Mutating a nanobody against the archaeal UPF0201 protein GKC02_04435

An arginine stands on a beta strand near the start of the target, the archaeal UPF0201 protein GKC02_04435, with a phenylalanine, valines and acidic loop residues nearby. The binder is a nanobody (VHH). Every structure and outcome here is computed, and nothing rests on a binding measurement.

Target: MPQVTVRVSCFPTEDPEKVKQAILNIFPGSAFEKGETGYFAKTTSLERFKEVLRDLRILDTARTRLLKGREGNRTAFALNKQVAYVGKVSFVEERLALGSIDVVIDDVELGAVIDDIAPKTVDGEIP

Starting nanobody: QVQLVESGGGLVQPGRSLRLSCAASGYISSHYEMAWYRQAPGKQRELVASIFAGGLTNYADSVKGRFTISRDNGKNTVYLQMNSLKPEDTAVYYCNVGDGRYWGQGTQVTVSS

Numbering runs sequentially along each chain, without an antibody scheme. Mutations are always in the binder, and each step builds on the parent sequence, meaning the best design so far. The starting nanobody has no reliably modelled pose.

The first step is Y32L, in CDR1, and predicted binding goes down. The smaller, nonaromatic side chain leaves the pose just as uncertain, so no contact explains the drop. Y32 stays.

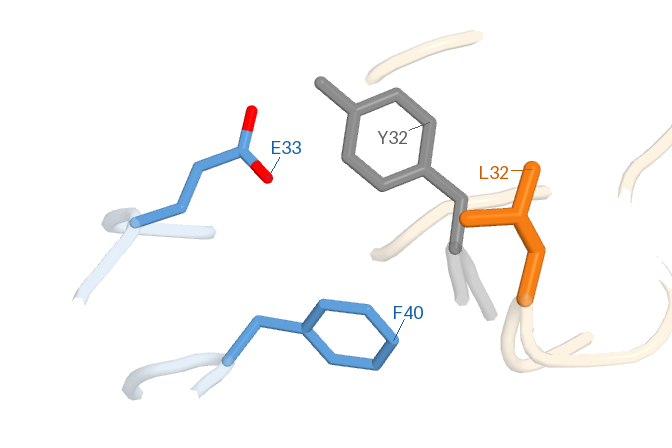
Y32L with target E33 and F40, showing the old side chain in gray, the new one in orange and target residues in blue. The close-ups each come from a single predicted structure, whose polar contacts are dashed; the description keeps to bonds found in a majority of the models.

Once G98R/D99P is introduced in CDR3, the modelled interaction weakens. The pair makes the loop more positive and probably stiffer, but neither version docks convincingly, so the cause is unclear. The parent sequence is kept.

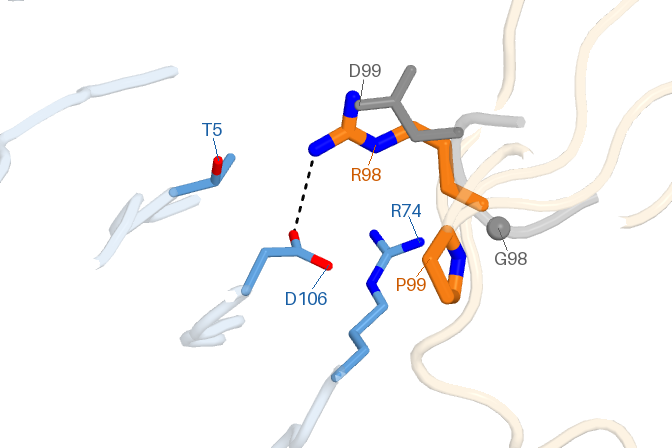
G98R/D99P with target T5, R74 and D106, the old binder overlaid on the new pose.

Next, E33L/G55I is compared with the parent sequence, and its predicted binding is far better. A credible pose appears, with L33 in CDR1 against target R7, and I55 in CDR2 against target G69, E71, R74, T75 and A76. Both mutations add hydrophobic surface that can cover the carbon stems of long charged side chains, though their shares of the gain cannot be separated. Both carry forward.

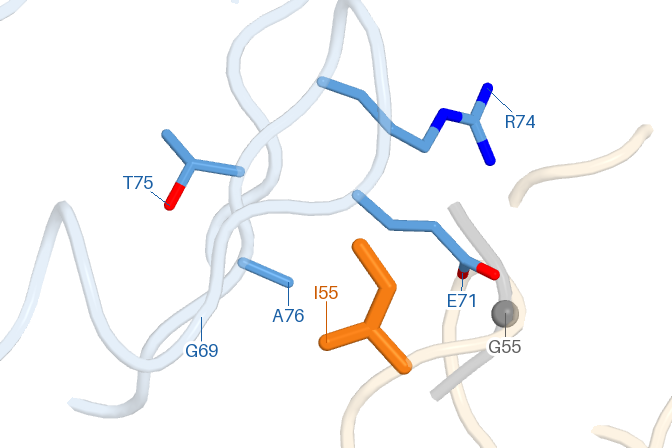
G55I with target G69, E71, R74, T75 and A76.

F52K/D99R makes for a much weaker binder in the prediction, with no dependable pose. In the parent sequence, F52 in CDR2 lies on target R7, D102, V103 and V104, while D99 forms a salt bridge with R7. Putting positive charges in both places plausibly repels that arginine, besides removing an aromatic ring. The pair is discarded.

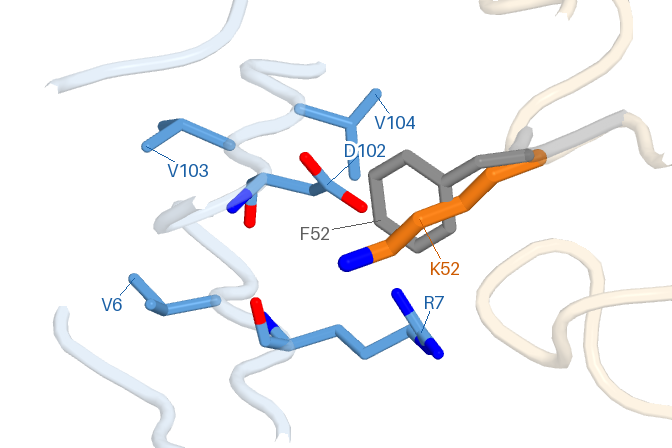
F52K/D99R overlaid on the earlier pose, with target R7, D102, V103 and V104.

The N58Y variant outperforms the parent sequence in computed binding. In CDR2, N58 only grazes target R95, whereas tyrosine rests on A97 in the same loop. The larger ring probably buries nonpolar surface that asparagine cannot reach. N58Y joins the parent sequence.

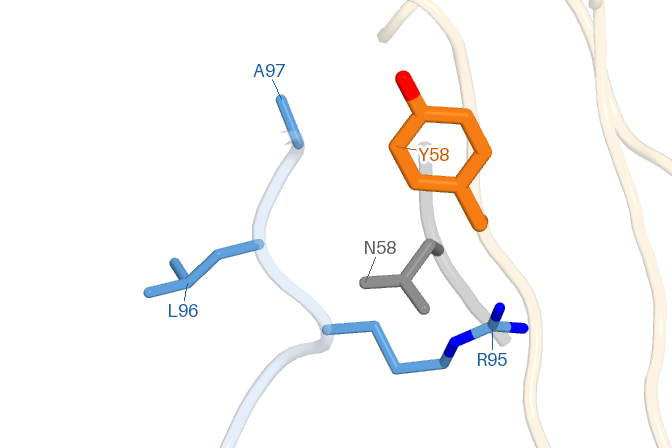
N58Y with target R95, L96 and A97.

With A53V/G54N, in CDR2, predicted binding falls sharply. V53 still meets target V104 but lacks alanine's backbone hydrogen bond to target R74. N54, like glycine, hardly reaches target E71, and binder L56 comes off target F77. Extra bulk may displace the loop, and neither mutation is kept.

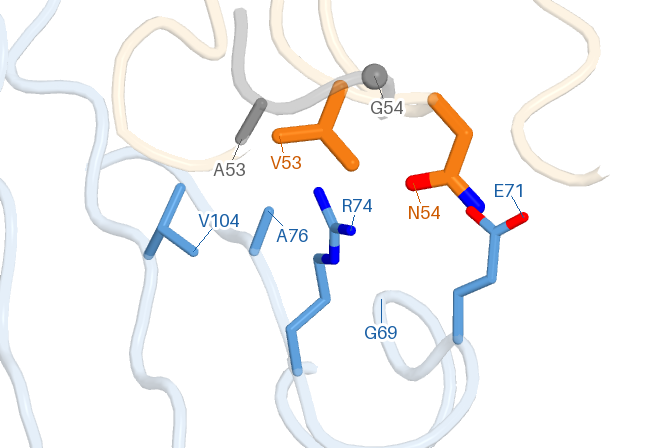
A53V/G54N with target E71, R74, A76 and V104.

Once I55K/D99S goes in, the modelled interaction weakens greatly and the pose becomes uncertain. I55 had been covering target E71, R74 and A76. D99 had been pairing with target R7, hydrogen bonding to the E36 to G38 loop and touching F40. Lysine puts charge on a packing position, while serine is short and neutral, so either could be responsible. Both are dropped.

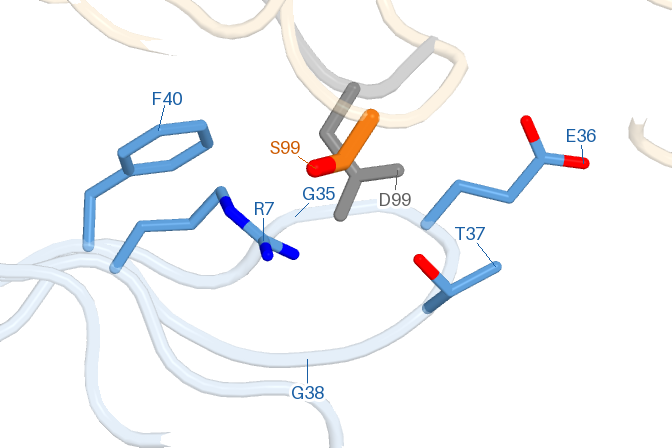
D99S with target R7, G35, E36, T37, G38 and F40.

Set against the parent sequence, L33F/D99N is predicted to bind far worse. F33 keeps leucine's contact with target R7 but loses target F40. N99 still hydrogen bonds to the target loop, yet its salt bridge to R7 becomes a neutral hydrogen bond. The missing charge, a poorly fitting ring or both may account for it, and the pair is rejected.

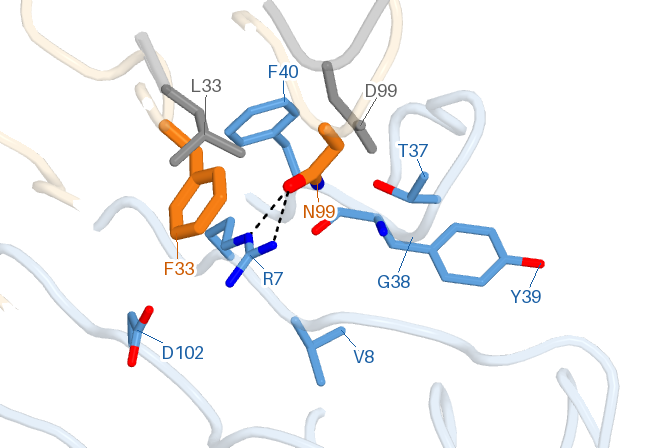
L33F/D99N with target R7, T37, G38, Y39 and F40.

H31N/D99T also leaves a much weaker predicted binder. In CDR1, N31 keeps histidine's contacts with target T5, R74 and D106 and adds V104. T99 holds the target loop through backbone hydrogen bonds but loses R7, and binder W103 gains a hydrogen bond to target E36. The lost salt bridge is the likelier culprit, although it is not isolated. Neither mutation stays.

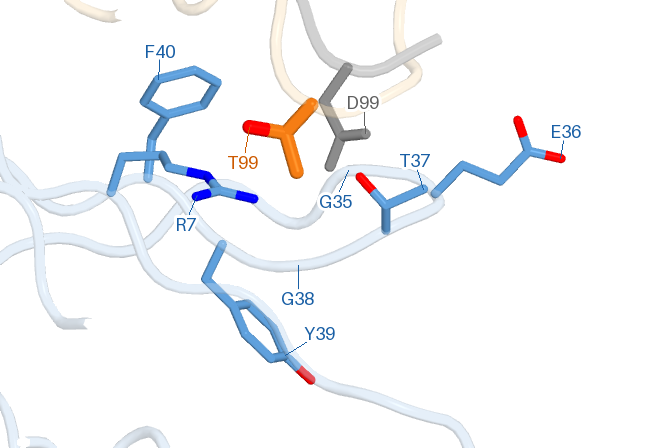
D99T with target R7, E36, T37, G38 and F40.

The S30E variant, changed in CDR1, underperforms the parent sequence in modelled binding. Serine's hydrogen bond to target R74 gives way to packing and a salt bridge. That looks favorable, so the contacts do not explain the loss; perhaps the ion pair fails to repay the cost of shedding water. S30 remains.

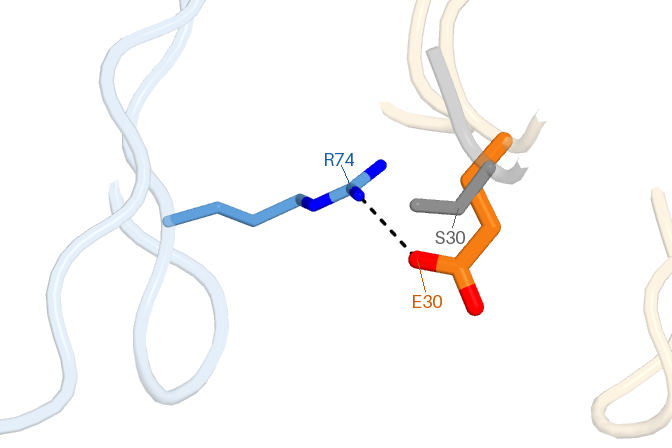
S30E with target R74.

For T57P/G98D, predicted binding goes up. In CDR2, P57 only brushes target R95, as threonine did, while D98 in CDR3 settles against target F40, which glycine scarcely reached. Binder L56 loses target D102, and framework R71 of the binder comes near the like charge of target R74. Added packing or stiffer loops may outweigh those costs, but neither mutation can be credited alone. Both carry forward.

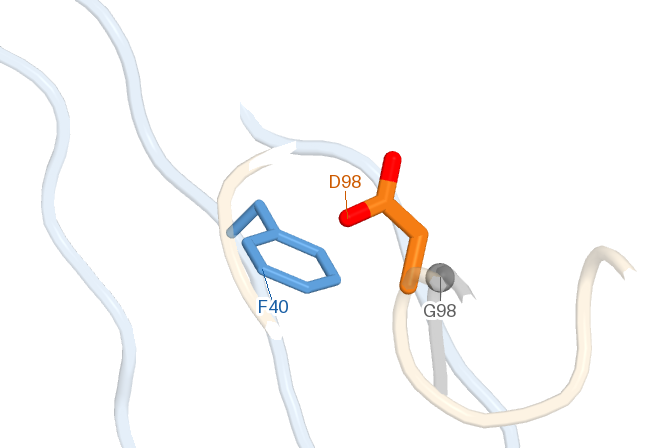
G98D with target F40.

Once G54E is introduced, the computed interaction weakens drastically. Glycine barely meets target E71, whereas glutamate brings its own negative charge close to it while forming a salt bridge with target R74. Repulsion may contribute, but neutral asparagine was also part of a losing variant, so this turn may simply need glycine's small size and flexibility. G54 is retained.

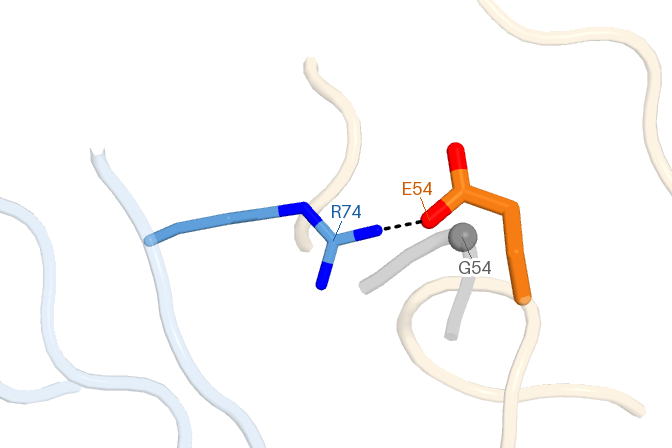
G54E with target R74.

A53V alone is judged far worse than the parent sequence in predicted binding. Alanine fits against target V104 and makes the backbone hydrogen bond to target R74; with valine, no trustworthy pose emerges. The spot seems too tight for a branched side chain, which could suffice to explain the A53V/G54N result. A53 stays.

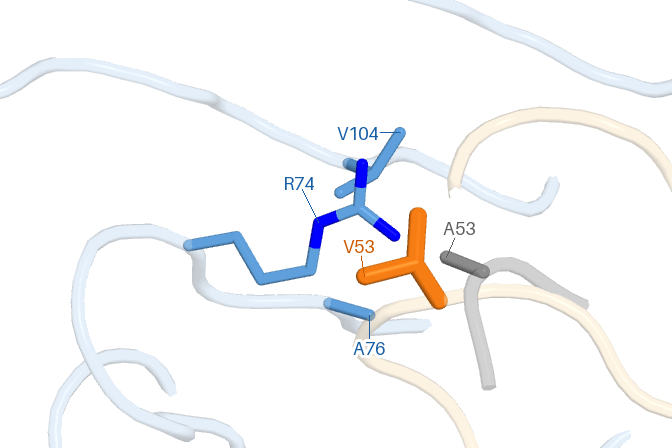
A53V overlaid on the earlier pose, with target R74, A76 and V104.

S30E/A53V gives a much weaker binder by prediction. S30 has no stable contact in this parent sequence, and E30 gains a salt bridge to target R74. V53 keeps both of alanine's contacts this time, so a broken hydrogen bond cannot be its whole problem. Binder Y32 leaves target T5 and V104, and binder R71 moves away from R74, suggesting a shifted fit. The pair is set aside.

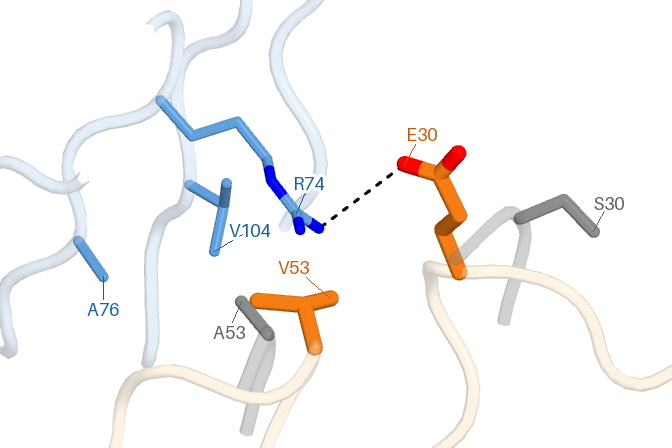
S30E/A53V with target R74, A76 and V104.

The modelled binding of Y32F/A53V falls far short of the parent sequence. The pose is no longer well defined, so neither Y32's packing on target T5 and V104 nor A53's contacts can be traced. Since A53V alone does similar damage, this says little about tyrosine's hydroxyl. Both are dropped.

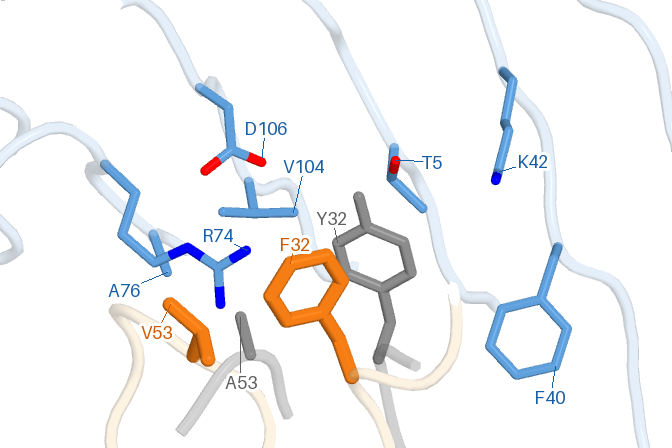
Y32F/A53V overlaid on the earlier pose, with target T5, R74 and V104.

With S30E/R101G, predicted binding goes down. E30 again packs against and pairs with target R74, while CDR3 position 101 trades a glancing contact with target E33 for one with E36. Binder H31 replaces Y32 on target T5 and V104 and hydrogen bonds to D106, and binder R71 leaves R74. The result fits the earlier loss with S30E, leaving the effect of R101G unknown. Neither is adopted.

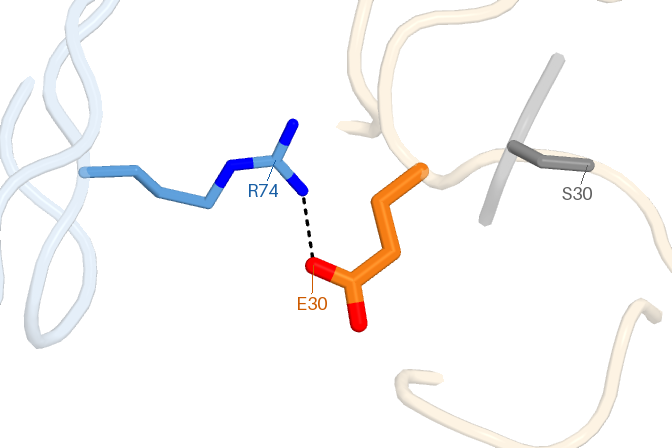
S30E with target R74, the old binder overlaid on the new pose.

Once I55V is made, the modelled interaction weakens sharply. Isoleucine covers target E71, R74 and A76, but valine only skims E71 and A76. A new hydrogen bond from binder Y32 to target D106 does not compensate. Being one carbon shorter, valine apparently cannot fill the space, so I55 stays.

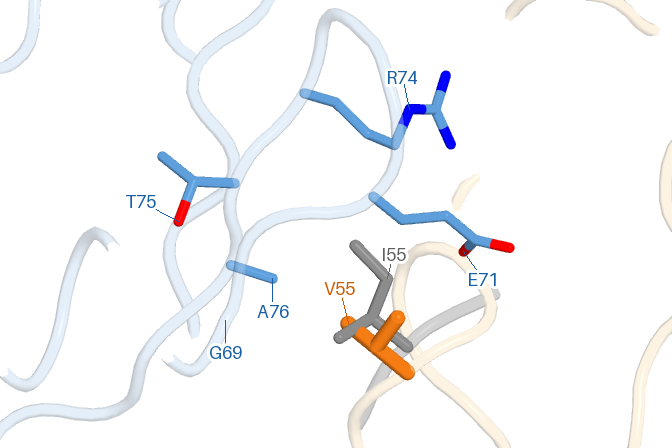
I55V with target E71, R74 and A76.

The best design overall carries E33L/G55I/T57P/N58Y/G98D. It has a confidently modelled interface and far better predicted binding than the start.

Final nanobody: QVQLVESGGGLVQPGRSLRLSCAASGYISSHYLMAWYRQAPGKQRELVASIFAGILPYYADSVKGRFTISRDNGKNTVYLQMNSLKPEDTAVYYCNVDDGRYWGQGTQVTVSS

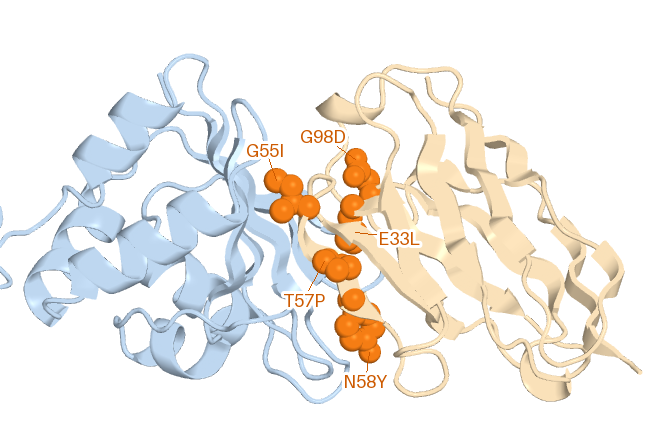
The final complex, with the target in pale blue, the binder in pale orange and side chains that differ from the start as orange spheres.

For this target, the predictions favor hydrophobic cover across the strands, beside an acidic anchor. The binder's L33 lies on target R7 and F40, F52 spans R7, R95 and D102 to V104, and Y32 covers T5 and V104. Binder D99 pairs with target R7 and grips the G35 to G38 loop. Every variant replacing it does worse, although each carries another mutation too.

In CDR2, the predictions favor small residues at 53 and 54, isoleucine's reach at 55 over target E71, R74 and A76, and tyrosine at 58 along target R95 to A97, with binder L56 on A76, F77 and R95. P57 and D98 are supported only as a pair. They argue against valine at 53 or 55 and, less directly, positive charge at 52, 55 or 99. They also discourage glutamate at 30 or 54, where a new salt bridge to target R74 comes with weaker predicted binding each time.